Q: The target is a DUF488 domain-containing protein from Oceanidesulfovibrio indonesiensis: METPIMPTNKIGMSYYGKESQFQNPVGITSGIPSGSSLSSNRHAPWLSPPFDISAKFNKGEISYAALKEIYRQLVAIDLEQFRCTIDALFDRFGNGIVLLGCQKNPSKCHRSILAEFINEHTEHQAVEVSEQHQLIEVDYAQIIADNPL

The starting design is a 74-residue minibinder: MTDEKAREIVKEAKELFEKNKKHYEGGDPDVVLLSAAKYALNGYSIYLNLVHGEPLLSDEEITELAKKFLKELS

Co-folded model of the target and the binder:
């Protein structure tokens, strides 16, 4: 029996390169990477760090700890707006969303910072989705705690 | 934050907004664009605070910079 990949109360977290394997992928970067098969209308750039900050991180000019702190402070400016923004994803894209970041390793990707905020401030649960579509419960709070400034 | 850097950040935010305009929520496009510019400026203000020890800009200062450079770039 085939079960739904993503239960209604969960938001999948994954990365580009695997998007054709998901029923409901959504990109959360400033732009969709070259070579991605993701349709251009499946894009939520407002969940990305600002382009300048992402560029600094990708060039190695700031650490993951700094990226984490900057992104966390940005989201925390208006947590009610954040909750509304996450809920609006379901209105636009439907259930079973899988959010795509750039890095395979969740410990090096802004998606894990976003995931921790989702878990803490909304009724949804963020979970990693394996290449075999298994739901892997990553301890995102531990990733945050392991990367102090 | 120098005016030159703030203008650069607002320009990039505007270009990204225009490239992705169809993906943003239905709302007043001017309000959404202002919010996008403020988000990018806040990110840089926090970066300067964390990395270089500069004081955070207030919401009023961020808003004034965003409006100033969105007007100049229009």
């Amino acid at each position: 029996m085939e079960t739904p990949i993503m239960p209604t109360n969960k938001i999948g977290m994954s990365y580009y390169g695997k998007e054709s394997q998901f029923q409901n992928p959504v990109g959360i970067t400033s732009g969709i990477p070259s070579g991605s098969s993701l349709s251009s209308n499946r894009h939520a750039p407002w969940l990305s760090p600002p382009f300048d900050i992402s560029a600094k991180f990708n060039k190695g000019e700031i650490s993951y700890a700094a990226l984490k702190e900057i992104y966390r402070q940005l989201v925390a400016i208006d947590l009610e707006q954040f909750r509304c923004t996450i809920d609006a994803l379901f209105d636009r894209f439907g259930n079973g969303i899988v959010l795509l970041g750039c890095q395979k390793n969740p410990s090096k990707c802004h998606r894990s910072i976003l995931a921790e905020f989702i878990n803490e401030h909304t009724e949804h649960q963020a979970v990693e989705v394996s290449e075999q579509h298994q739901l892997i419960e990553v301890d995102y709070a531990q990733i945050i705690a392991d990367n102090p400034l | 934050m120098t005016d030159e850097k703030a203008r650069e950040i607002v320009k990039e935010a505007k270009e990204l907004f225009e490239k992705n305009k169809k993906h943003y929520e239905g709302g007043d496009p001017d309000v959404v664009l202002l919010s996008a510019a403020k988000y990018a400026l806040n990110g840089y203000s926090i970066y300067l605070n964390l990395v270089h020890g500069e004081p955070l800009l207030s919401d009023e200062e961020i808003t004034e910079l965003a409006k100033k450079f969105l007007k100049e770039l229009s």

Where do they meet?

A: The binder's first helix lies along target H43, P45, W46 and F51, and also reaches D52 and R92. Its second helix covers a largely hydrophobic target patch that includes P50, I53, I62, I70, L74 and I77. All structures here are modeled, and the effects on binding are estimates that no experiment has tested. Each candidate is built on and compared with the baseline, the best design so far.

Q: E12F in the binder's first helix: keep or toss, binding-wise?

A: Toss; predicted binding worsens sharply. Binder E12 rests against target F51, and although pairing aromatic rings can be favorable, this candidate has no reliably modeled pose. That leaves no new contacts to explain the loss.

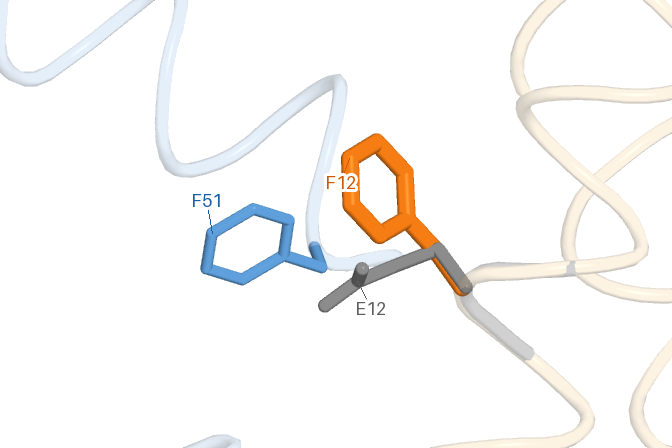
E12F is overlaid on the earlier pose beside target F51, with the old side chain gray, the new one orange and the target blue. Dashes in these pictures mark polar contacts in a single prediction; the text follows the consensus of the predictions, so the two can differ.

Q: Does L50F, in the second helix, hurt binding?

A: Yes, it is predicted to hurt. Binder L50 fits against target E69, I70 and L149. Phenylalanine keeps E69 and reaches A66 but gives up I70 and L149, while binder Y44 loses target K56. The rigid ring probably fits this spot less well than branched leucine.

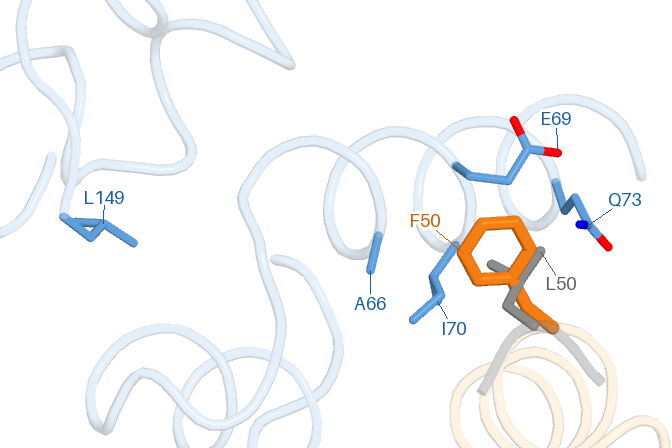
L50F is shown with target A66, E69, I70, Q73 and L149.

Q: Would you expect L50M to help this binder engage the target?

A: No, it should greatly hinder engagement. Methionine is hydrophobic and more flexible than leucine, yet the candidate cannot be placed on the target with confidence. The cause is unclear, though leucine's particular shape may matter.

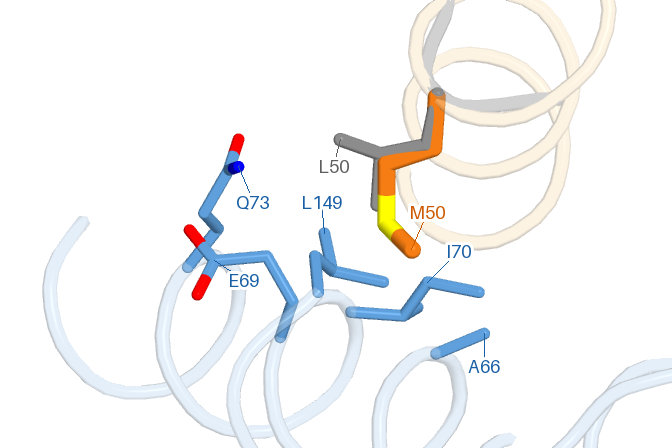
L50M is overlaid on the earlier pose near target E69, I70 and L149.

Q: Say Y24F+G43H goes into the binder. Gain, loss, or no real change in binding?

A: A large predicted loss, with a different pose. Binder Y24, in the first helix, lies against target W46, while G43, in the second, only grazes target P50, I53, I70 and L74. Afterward, F24 sits on target I70, and the new histidine meets target W46 and hydrogen-bonds to Q81. Histidine may be too bulky for the space over glycine, but the replacements cannot be judged separately.

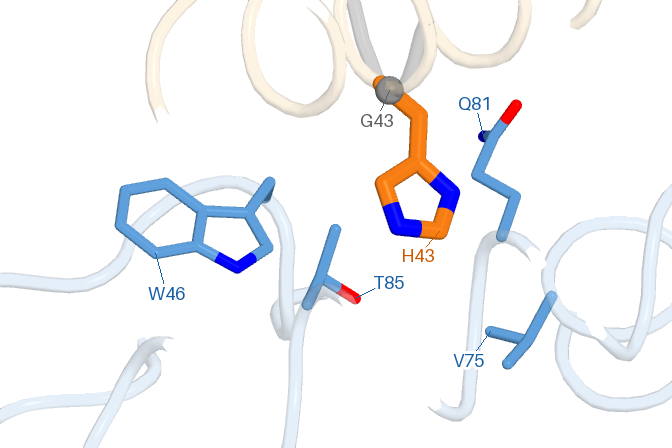
G43H is shown with target W46, V75, Q81 and T85, with the old binder overlaid on the new pose.

Q: E12D: keep or toss?

A: Either. Predicted binding is about the same, so the baseline retains E12. The shorter aspartate keeps the negative charge but makes no lasting target contact, which suggests that glutamate's touch on target F51 contributes little.

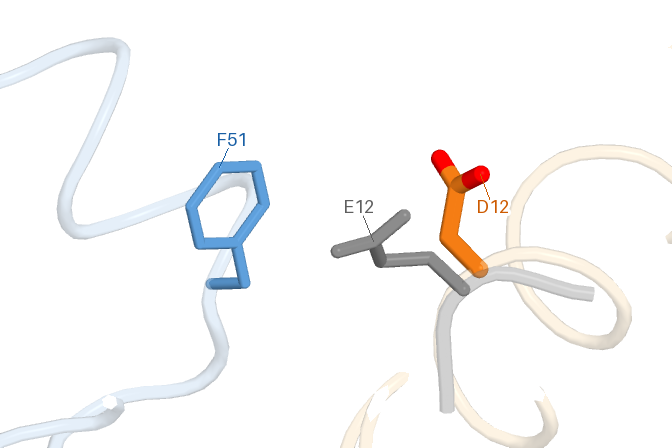
E12D is shown beside target F51.

Q: Does L16E, in the first helix, hurt binding?

A: No, it is predicted to help, and it joins the baseline. Binder L16 only brushes target S30 and F51, whereas glutamate settles against F51. Elsewhere, binder H23 gains a hydrogen bond to target R92, and binder L50 loses target I70. Glutamate may suit this spot because its carbon stem can lean on the ring while its charged tip stays in water.

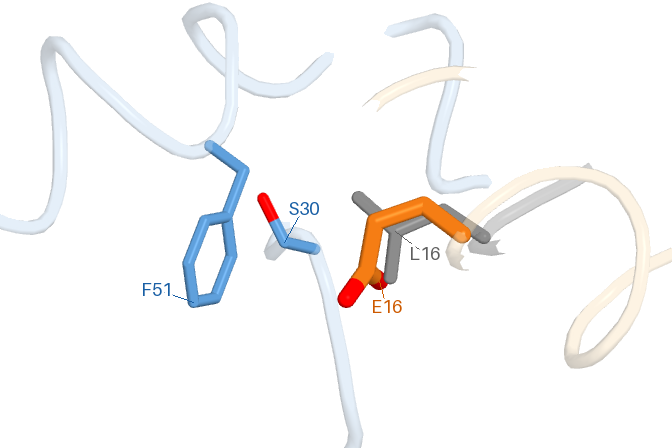
L16E is shown with target S30 and F51.

Q: Would you expect E12R to help engagement?

A: No, it should hinder it severely. Binder E12 now touches target F51 and sits near the like-charged D52. Arginine keeps the F51 contact and forms a salt bridge with D52, while binder L50 loses target L149. These contacts do not explain so large a drop. With aspartate tolerated and phenylalanine also costly, this position may prefer a modestly sized acidic side chain.

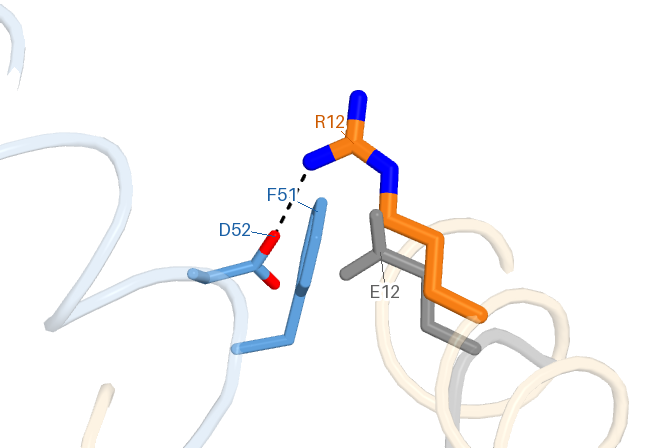
E12R is shown with target F51 and D52.

Q: Say the binder takes E16R. Gain, loss, or no real change?

A: A predicted loss. Arginine leans on target F51 as glutamate does, binder L50 regains target I70, and binder E12 is no longer close to target D52. None of that looks harmful, so the contacts leave the cost of this charge reversal unexplained.

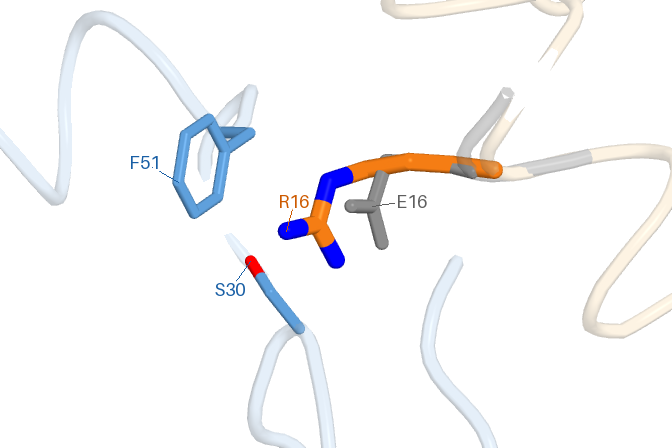
E16R is shown with target S30 and F51.

Q: E16M: keep or toss?

A: Toss; computed binding worsens. Methionine touches target S30 as well as F51, and binder N20 gains a hydrogen bond to the S30 backbone. However, binder H23 loses a hydrogen bond to target R92, and binder Y47 loses target I70. Glutamate fares better here than leucine, arginine or methionine, which points to its negative charge as the useful feature.

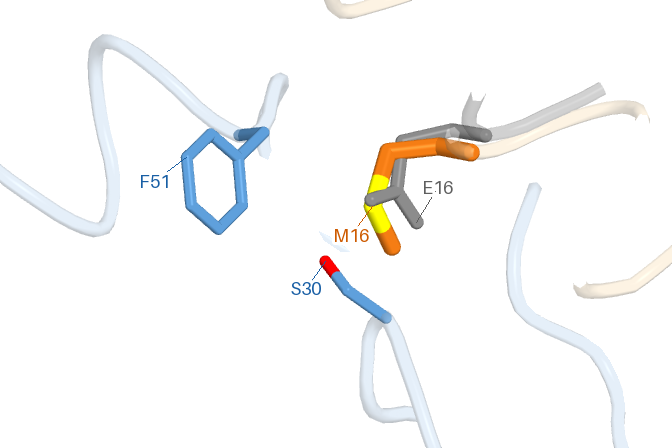
E16M is shown with target S30 and F51.

Q: Does Y39L, in the second helix, hurt binding?

A: Yes, predicted binding suffers badly. Binder Y39 hydrogen-bonds to the backbone of target S48 and lies against P50 and L74. Leucine retains only L74. Binder H23 also loses a hydrogen bond to target R92, and binder Y47 loses target I70. The site seems to need a ring's reach and a hydrogen-bond donor, and leucine offers neither.

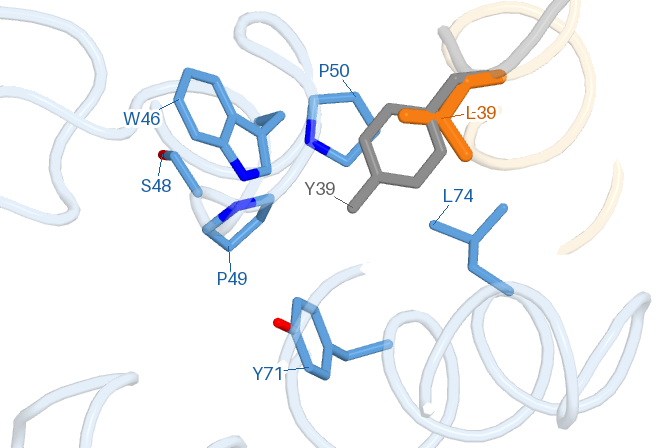
Y39L is shown with target S48, P50, L74 and their neighbors.

Q: Would you expect Y47Q, further along that helix, to help engagement?

A: No, it should hinder it. Binder Y47 contacts target K56, I62 and I70. Glutamine keeps K56 and I70, adds I53 and hydrogen-bonds to K56, but lets go of I62. A new polar bond apparently does not make up for a broad ring against these hydrophobic surfaces.

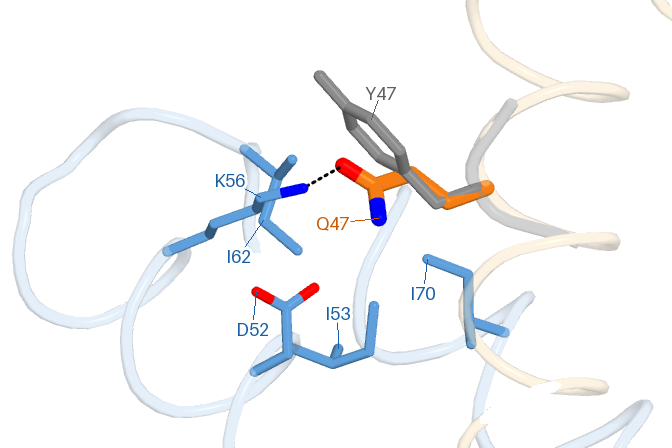
Y47Q is shown with target I53, K56, I62 and I70.

Q: Say H23S goes into the first helix. Gain, loss, or no real change?

A: A predicted gain, so the baseline now carries L16E+H23S. Binder H23 touches target N41, H43, P45, W46 and R92, with hydrogen bonds to R92 and the S40 backbone. Serine touches less, but hydrogen-bonds to target H43 while keeping P45 and the bond from its own backbone to R92. Binder N20 gains a hydrogen bond to the target S30 backbone, and binder L50 recovers target I70. The smaller residue may let both helices seat better.

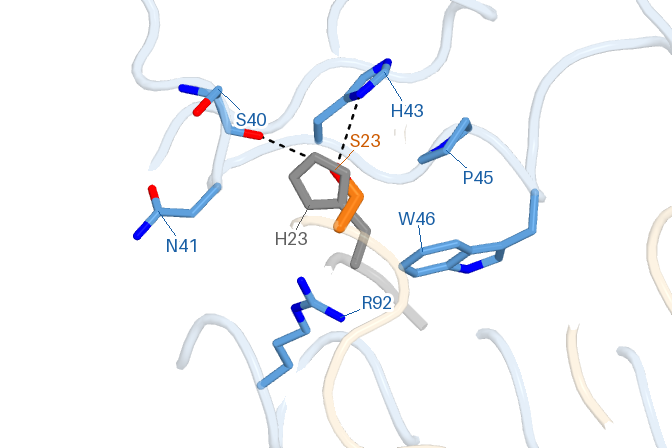
H23S is shown with target S40, N41, H43, P45, W46 and R92.

Q: Y24H+E25D: keep or toss?

A: Toss; modeled binding worsens. Binder Y24 covers target P45 and W46, while histidine holds only W46. In the adjoining binder loop, D25 forms a salt bridge with target R92, which E25 hardly reaches, and the binder K22 backbone also bonds to R92. Meanwhile, binder S23 loses target P45 and binder Y47 loses target I70. The lost packing may outweigh the polar gains, though neither replacement can be blamed alone.

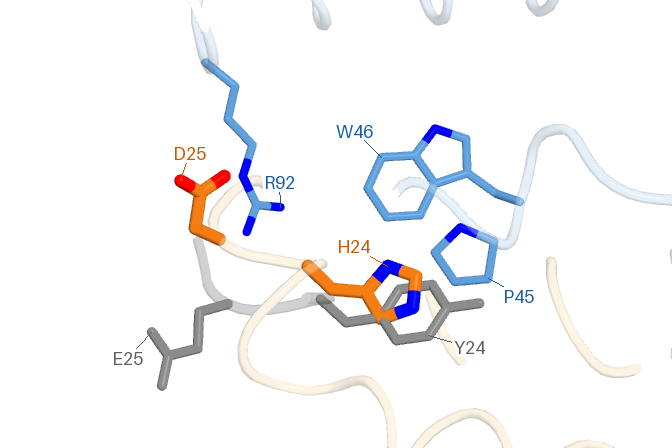
Y24H+E25D is shown with target P45, W46 and R92.

Q: Does N20F+I46L, with a replacement in each helix, hurt binding?

A: Yes, it is expected to. Binder F20 keeps target P45 and spreads over S30, G31, I32 and H43, but lacks asparagine's hydrogen bond to the S30 backbone. Binder L46 meets target I70, Q73 and L74, just as isoleucine does. Binder K22 gains contacts with target N41 and R92, but binder E16, S23 and Y47 lose target F51, P45 and I70, respectively, and binder K5 nears the like-charged target K56. The bulky ring may unsettle the interface, although I46L could also contribute.

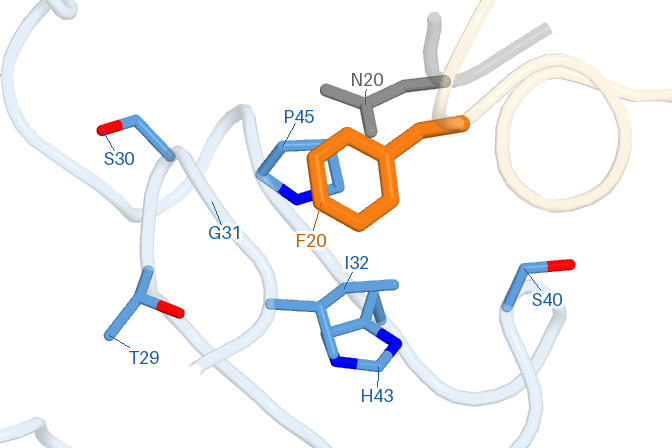
N20F is shown with target S30, G31, I32, H43 and P45.

Q: Would you expect Y39W+G43A to help engagement?

A: No, it should hinder it. Tryptophan preserves tyrosine's hydrogen bond to the target S48 backbone and its contacts with P50 and L74. Binder A43 presses on target P50 and L74, which glycine only skims, and binder A40 also reaches P50. Yet binder E16 loses target F51 and binder Y47 loses target I70. Even an added methyl group might act as a wedge here, though the pair does not establish that.

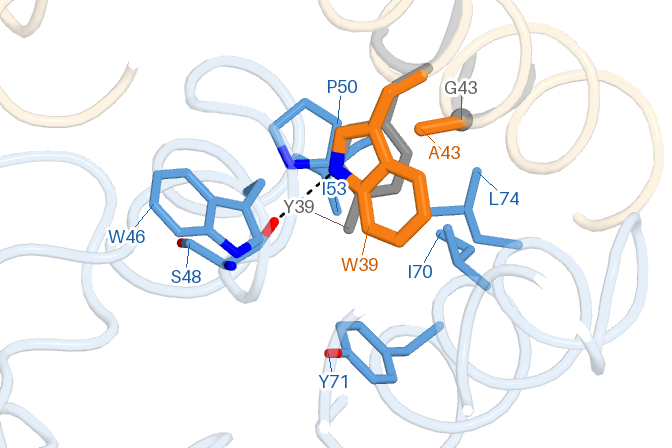
Y39W+G43A is shown with target S48, P50, I53, I70 and L74.

Q: Say the binder takes Y39W+V51F. Gain, loss, or no real change?

A: A predicted gain, and both replacements join the baseline. Binder W39 again preserves the contacts with target S48, P50 and L74. Further along the second helix, V51 has no stable partner, whereas the binder's new F51 reaches target I62 and A66. Covering more hydrophobic surface plausibly helps. The contrast with Y39W+G43A shows that the accompanying replacement matters, but leaves tryptophan's own effect unknown.

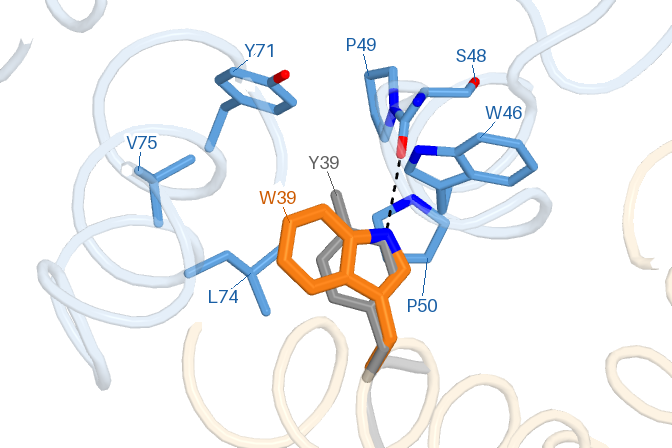
Y39W is shown with target S48, P50, L74 and their neighbors.

Q: Which design comes out best overall?

A: The one carrying L16E+H23S+Y39W+V51F: MTDEKAREIVKEAKEEFEKNKKSYEGGDPDVVLLSAAKWALNGYSIYLNLFHGEPLLSDEEITELAKKFLKELS

Its predicted binding is far better than the starting design's, and its interface is modeled with confidence.

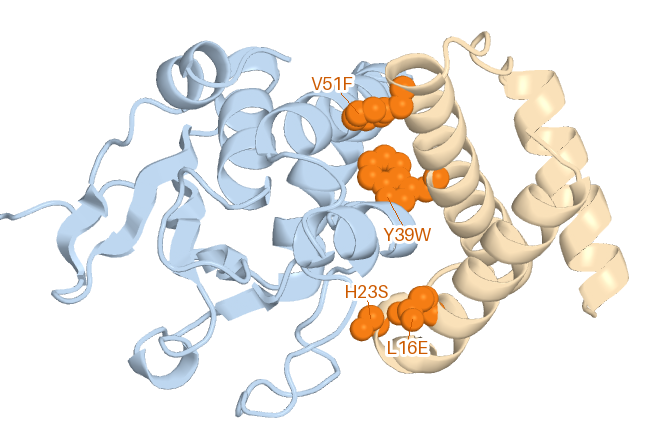
The final complex shows the target in pale blue and the binder in pale orange, with side chains that differ from the start as orange spheres.

Q: What does this target want from a binder?

A: On the binder's first helix, the predictions favor glutamate at 16 against target F51, and small hydrogen-bonding residues at 20 and 23: asparagine for the target S30 backbone, and serine for target H43 and the S40 backbone. Binder Y24 covers target P45 and W46. The case for N20 and Y24 is less certain, since they change only in paired replacements.

On the second helix, they favor an aromatic hydrogen-bond donor at 39, facing target S48, P50 and L74, and probably glycine at 43. Binder N42 rests on target I77. Beyond it, binder I46, Y47, L50 and F51 form a hydrophobic face over target I62, A66, I70 and L74, with a ring preferred at 47 and leucine at 50.

They disfavor bulky, nonacidic residues at binder position 12, giving up the acid at 16, removing the rings at 39 or 47, and phenylalanine or methionine at 50. They also caution against adding a salt bridge or extra local contact at the expense of packing elsewhere.